User: The target is a cyclic nucleotide-binding domain-containing protein from the Bacteroidota/Chlorobiota group.

Target sequence: MKNLQFDYFLNDENNVEIEFTEVVHEHCATKIYKKGTLISTAGETFHNILFVKKGLLRQYYIDEKGKESILHFAPENWLISDRASSCFHQPSMYDIEALEDTTVMVITPEIIEKISEKNPEFATFNQNLLHRHIHTLQKRITMLQAFTAEQRYLDFIKTYPDILMRVPQSMVASYLGITPETLSRVRRELVTKHKNASS

Starting nanobody, numbered sequentially like the target: DVQLVESGGGLVQPGGSLRLSCAASGFTVSNDQMGWFRQAPGKEREFIGFINVLVDVTWYAVSEKGRFTISRDNSKNTLYLQMNSLRPEDTAVYYCARGGDDGIGFNFDYWGQGTLVTVSS

In silico complex, binder last:
């Protein structure tokens, strides 16, 4: 099975084109990061796109009080990038950290250009991924502004079915914009509702 | 009383397939988190995956590249594990388990007796 996703915000079964997956694999270096490694830190410029082969990355913001706010998780077959940094040469606002021993393919701007020159349709493919990314971000903004904690949690377990098993609950709560106490209550209430509806 | 009975294990050649069944009694499989584990000789018990009953989404802990599929049949109160492209390293006793979500984590508290899968040529 050749299932490869270039955009970690795409949580449906729309896999990236297999031919571009093979081309990326053929041209990209593999890198291994130990658990706890800061791959990029806020204030640095981060130009690369990372495709997760195995392991788990997070991208998060640290405010002036030291509070962490998780922007994204990247489990296997997801991408992580910093478009403001890579496209506009701005210092990144975010850290990127390996939460597990993680193997990635490193996709540089030079490799993207090389692939695009030999495969004109790749530019269209990459542009479509960007449009999907924008749509995912708009949905996430709506979630944070208008969804209840229960709705946020249910959407989360559909998007990231594995993350509950791989990270502390406090990180999940951070991603959802709720407290760990609220998350625990929502999880317990949902179990009760499910059993009552099924009986 | 809660019971889980696994079946469908046996001897299979590398590259073969098996479908394991877990018949549940004393509870309804659609009400609780259900998962599969395995234990190879001389090794610790290994988590394979589970179904999150709140959204009916299946997650797999091992990197099997789609070789294993967990499913259920609520009308038969049965959980299944479909295993394809089997390798000798898949040789193990396979267990199904029932657990709950206590708001902090998943706790698997009821286990079947296991069914042996042997993959050898």

Advisor: All structures and outcomes here are computed predictions, untested by experiment.

User: What does Gly103→Asp do in the binder's CDR3?

Advisor: It scores far below the start. The glycine backbone hydrogen-bonds to target Gln169 and Ser184, while the variant has no reliable pose, so its contacts are unknown.

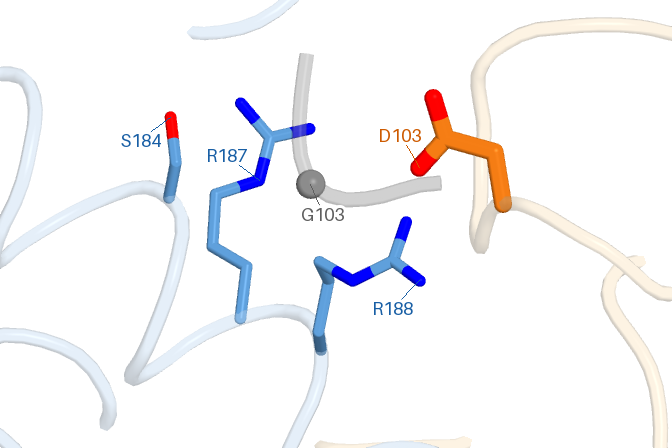
Gly103→Asp overlaid on the earlier pose, with the old residue gray, the new one orange, and target Ser184, Arg187 and Arg188 blue. Dashes in these pictures mark polar contacts in a single prediction; some don't hold up in repeat predictions, and the text doesn't count them.

User: And Phe106→Tyr, in the same loop?

Advisor: Predicted binding is weaker. Phe106 rests against target Leu164 and Met165, a greasy patch that may not suit an added hydroxyl, though the variant's placement is uncertain.

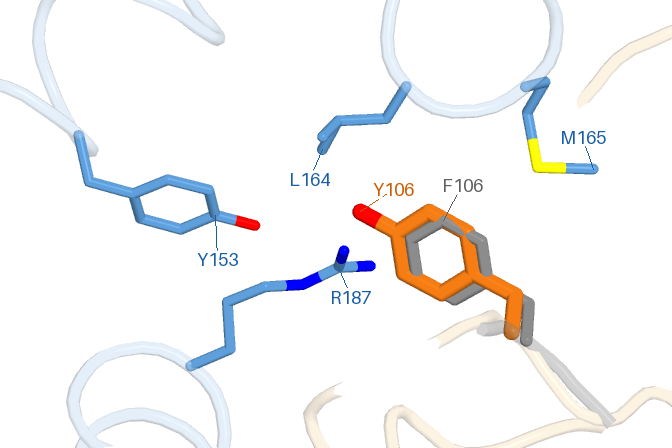
Phe106→Tyr with target Tyr153, Leu164, Met165 and Arg187.

User: What about Asn52→Met in CDR2?

Advisor: It scores far below the start, with no dependable pose. Asn52 only grazes target Ile157, so its polar side chain may matter more for shaping the loop.

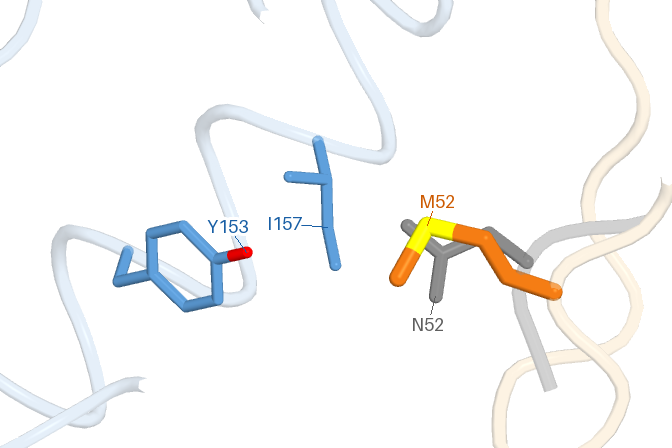
Asn52→Met overlaid on the earlier pose, with target Tyr153 and Ile157.

User: Asn31→Tyr in CDR1?

Advisor: This variant is predicted to bind more weakly. Asn31 lies against target Lys195 and hydrogen-bonds to target Ser198. A bulky ring may disrupt that bond, but the new contacts are unresolved.

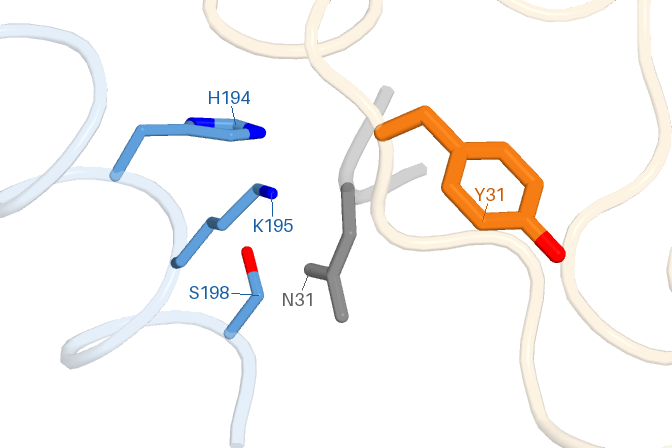
Asn31→Tyr overlaid on the earlier pose, with target His194, Lys195 and Ser198.

User: Next door, Ser30→Leu?

Advisor: It scores far below the start and cannot be placed reliably. Ser30 hydrogen-bonds to target His194 through backbone, so that contact alone doesn't explain the loss.

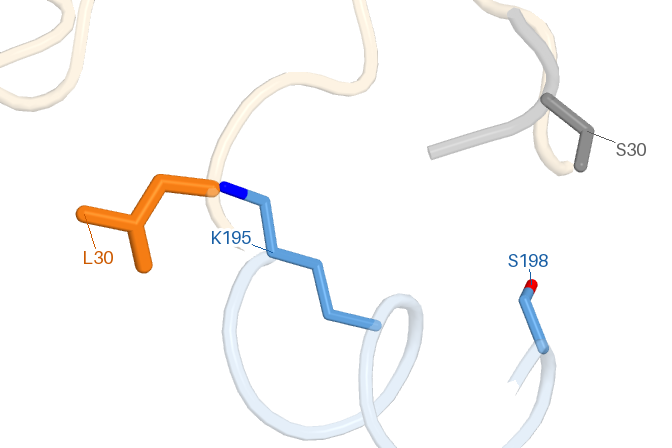
Ser30→Leu overlaid on the earlier pose, with target Lys195 and Ser198.

User: How does Asp102→Trp fare in CDR3?

Advisor: Much weaker binding is predicted, with no clear pose. Asp102 only brushes target Arg188, but its negative charge probably suits this basic stretch better than a large neutral ring.

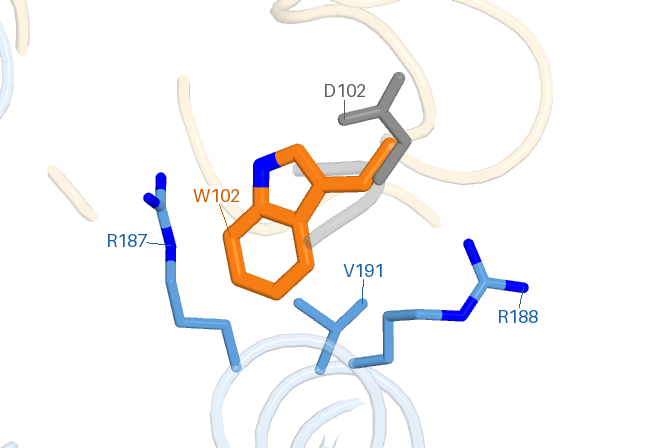
Asp102→Trp overlaid on the earlier pose, with target Arg187, Arg188 and Val191.

User: And Asp101→Tyr?

Advisor: That scores below the start. Asp101 contacts target Val191 and forms a salt bridge with target Arg187. The new pose is uncertain, but neutral tyrosine cannot replace that charge pairing.

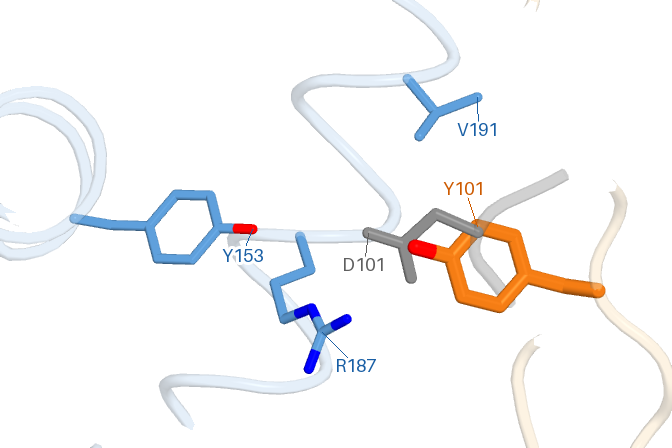
Asp101→Tyr overlaid on the earlier pose, with target Tyr153, Arg187 and Val191.

User: Back in CDR1, Asn31→Phe?

Advisor: It scores far below the start, without a trustworthy pose. Phenylalanine's side chain cannot keep the hydrogen bond to target Ser198. Both aromatics lose here, suggesting a preference for something small and polar.

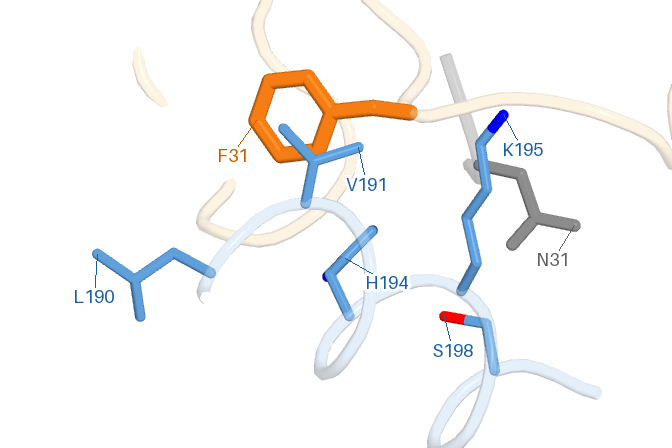
Asn31→Phe overlaid on the earlier pose, with target His194, Lys195 and Ser198.

User: What of Ile104→Thr in CDR3?

Advisor: It is predicted to bind much more weakly. Ile104 only skims target Gln169, Ser184 and Arg187, and the variant's placement is unclear, so the contacts leave this unexplained.

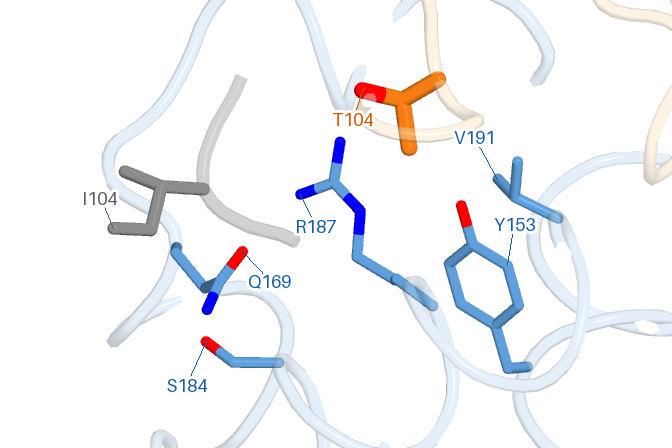
Ile104→Thr overlaid on the earlier pose, with target Gln169, Ser184 and Arg187.

User: Gly103→Arg?

Advisor: This scores far below the start. No firm pose replaces the one in which glycine bonds to target Gln169 and Ser184. A long, positive side chain may sit poorly beside the target's arginines.

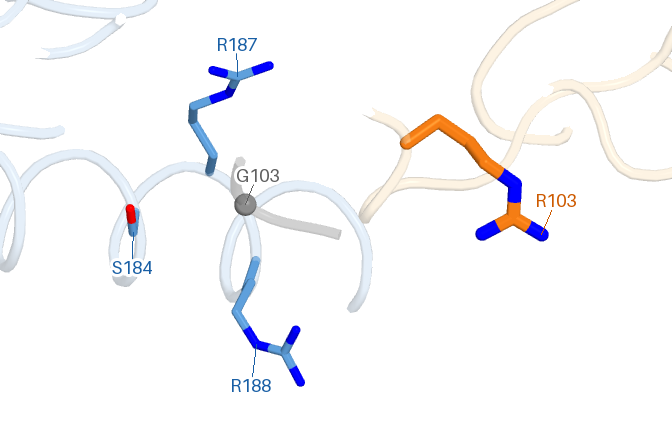
Gly103→Arg overlaid on the earlier pose, with target Ser184, Arg187 and Arg188.

User: And Gly103→Pro?

Advisor: It scores above the start and becomes the current lead. Proline trades glycine's hydrogen bonds for packing against target Val191. Target Arg187 loses its packing and salt bridge with binder Asp101, but gains a bridge to binder Asp102 and contact with binder Ile104. Binder Asp32 loses its bridge to target Lys195. Unlike aspartate or arginine, a compact nonpolar ring may settle the loop against this helix.

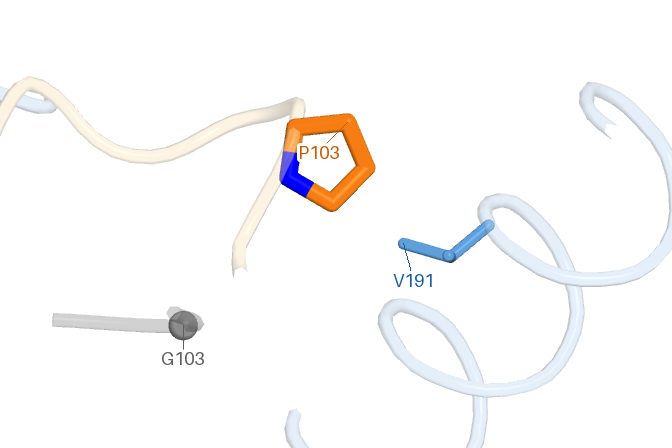
Gly103→Pro with target Val191, the old binder overlaid on the new pose.

User: Keeping Pro103, what does Val55→Gln do in CDR2?

Advisor: It scores far below the current lead. Valine nestles against target Ile157 and Lys158. Polar glutamine probably matches their hydrocarbon surfaces poorly, though its own contacts are uncertain.

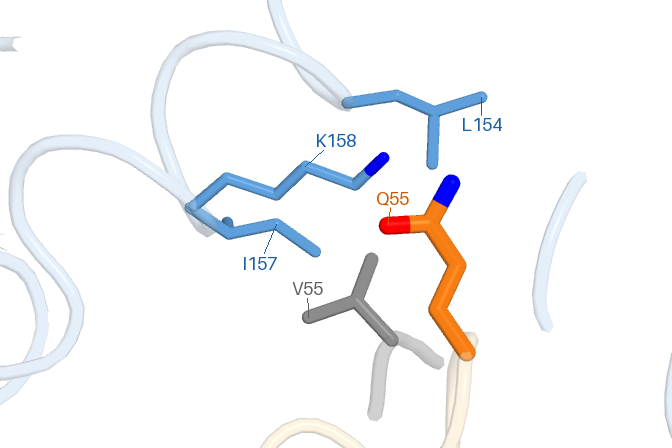
Val55→Gln with target Leu154, Ile157 and Lys158.

User: Val53→Leu, also in CDR2?

Advisor: Predicted binding is weaker than the current lead's. Both residues lean on target His194, so the contacts don't explain the difference.

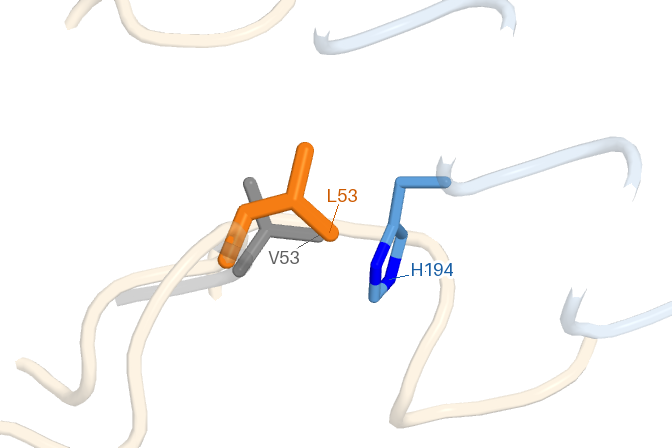
Val53→Leu with target His194.

User: What about Asp32→Tyr in CDR1?

Advisor: It scores above the current lead and replaces it. Neither residue holds a steady target contact. Elsewhere, binder Pro103 gains packing against target His194, binder Leu54 loses packing against target Leu190, and binder Asp102 loses its bridge to target Arg187. The benefit may be indirect, perhaps through loop shape.

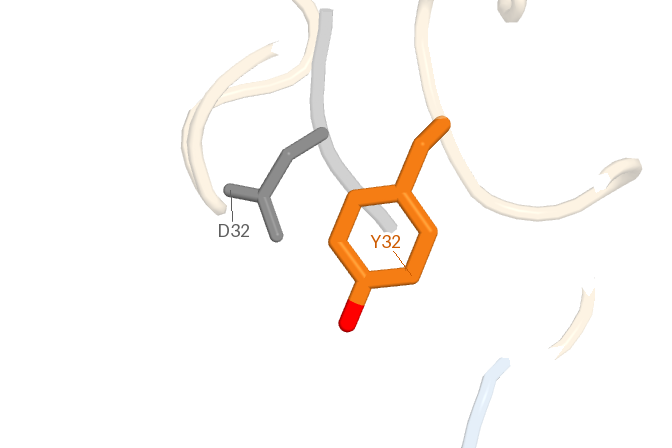
Asp32→Tyr, with no target residue near enough to draw.

User: With Tyr32 carried forward, how does Leu54→Ile fare in CDR2?

Advisor: Much weaker binding is predicted. Leucine lightly touches target Leu154, Ile157 and Leu190, and isoleucine no longer reaches Ile157. Target His194 loses binder Pro103, and its backbone hydrogen bond with the binder shifts from Asn31 to Ser30. Branching nearer the backbone may disturb the loop's fit.

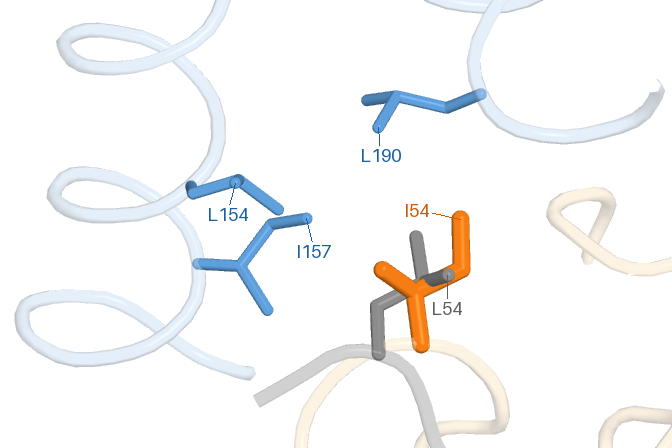
Leu54→Ile with target Leu154, Ile157 and Leu190.

User: And Val53→Phe?

Advisor: This variant is predicted to bind more tightly and becomes the current lead. Phenylalanine keeps valine's contact with target His194, while binder Leu54 gains packing against target Leu190 and His194. The backbone hydrogen bond again moves from binder Asn31 to Ser30, and binder Pro103 and Ile104 lose target His194 and Val191, respectively. Since leucine scores lower at position 53, a flat ring against histidine may matter more than bulk.

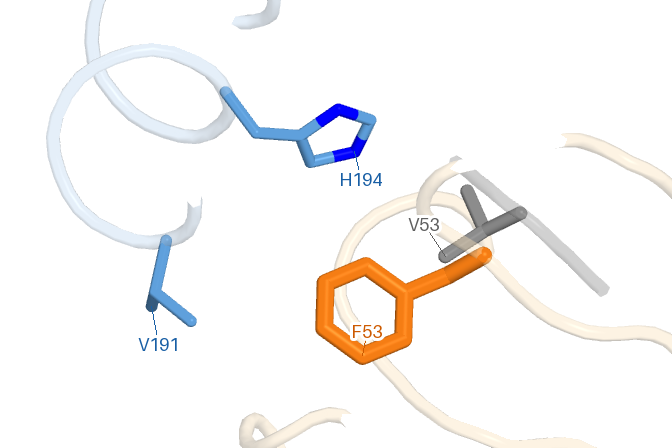
Val53→Phe with target Val191 and His194.

User: Keeping Phe53, what about Phe50→Thr in CDR2?

Advisor: It scores far below the current lead. Threonine still meets target Met165, but probably covers it less fully than the ring does. Binder Val55 loses target Leu154, binder Val57 trades target Ile157 for Lys158, and binder Asn31 replaces Asp101 in packing against target Lys195.

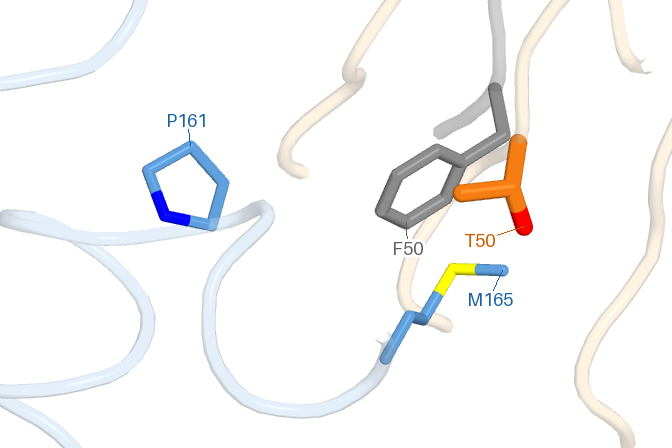
Phe50→Thr with target Pro161 and Met165.

User: Asp101→Glu in CDR3?

Advisor: It scores below the current lead, where Asp101 lies against target Lys195 and forms a salt bridge with it. Glutamate hardly touches that lysine, which binder Asn31 now contacts. Binder Val57 and Pro103 also lose target Ile157 and Tyr153, respectively. The charge is unchanged, so the extra length probably spoils the geometry.

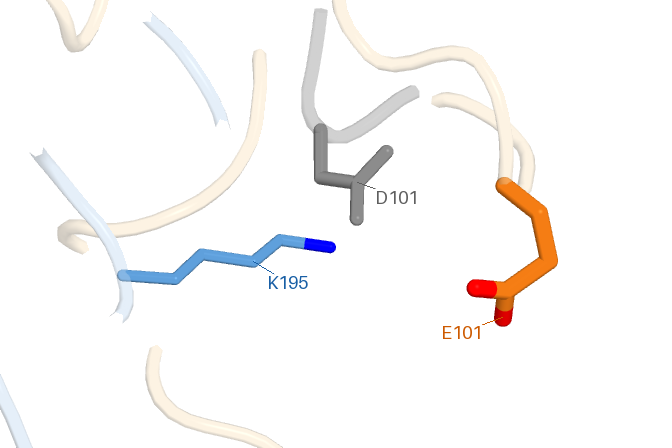
Asp101→Glu with target Lys195, the old binder overlaid on the new pose.

User: Which design is best overall?

Advisor: Asp32→Tyr/Val53→Phe/Gly103→Pro, which scores far above the start and has a moderately confident predicted interface.

Final sequence: DVQLVESGGGLVQPGGSLRLSCAASGFTVSNYQMGWFRQAPGKEREFIGFINFLVDVTWYAVSEKGRFTISRDNSKNTLYLQMNSLRPEDTAVYYCARGGDDPIGFNFDYWGQGTLVTVSS

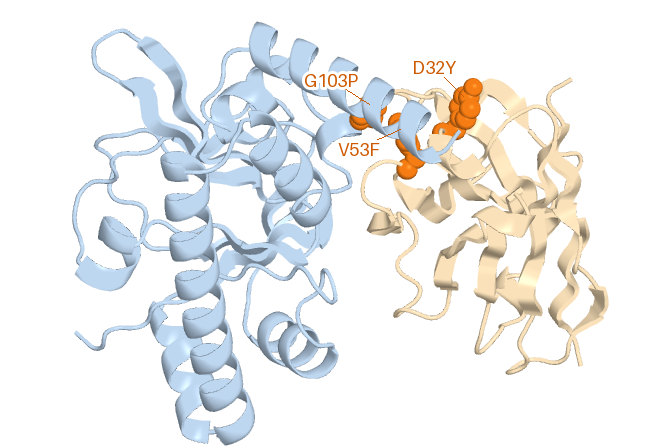
The final complex, with the target pale blue, the binder pale orange and the substituted side chains as orange spheres.

User: What does this target want from a binder?

Advisor: The predictions favor hydrophobic coverage of a mostly helical site. The binder's aromatic Phe47, Phe50, Trp59 and Phe106 gather around target Met165, while its nonpolar Val55 and Val57 cover target Ile157 and its neighbors. Target His194 is best met by an aromatic at binder position 53 and leucine at 54. Binder Pro103 fits against target Tyr153 and Val191, binder Ile104 rests on target Arg187, and binder Tyr32 seems to help indirectly.

The favored polar residues are short. Binder Asp101 and Asp102 pair with target Lys195 and Arg187, the latter bridge being present again in the final model. Binder Ser30 and Asn31 supply hydrogen bonds around target His194 and Ser198.

In the binder, the predictions argue against bulky replacements at 30, 31 and 52, aromatics in place of the CDR3 aspartates at 101 and 102, charge at 103, and added polarity at 50, 55, 104 and 106. Even Leu54→Ile and Asp101→Glu score lower, suggesting that shape and reach matter alongside chemical class.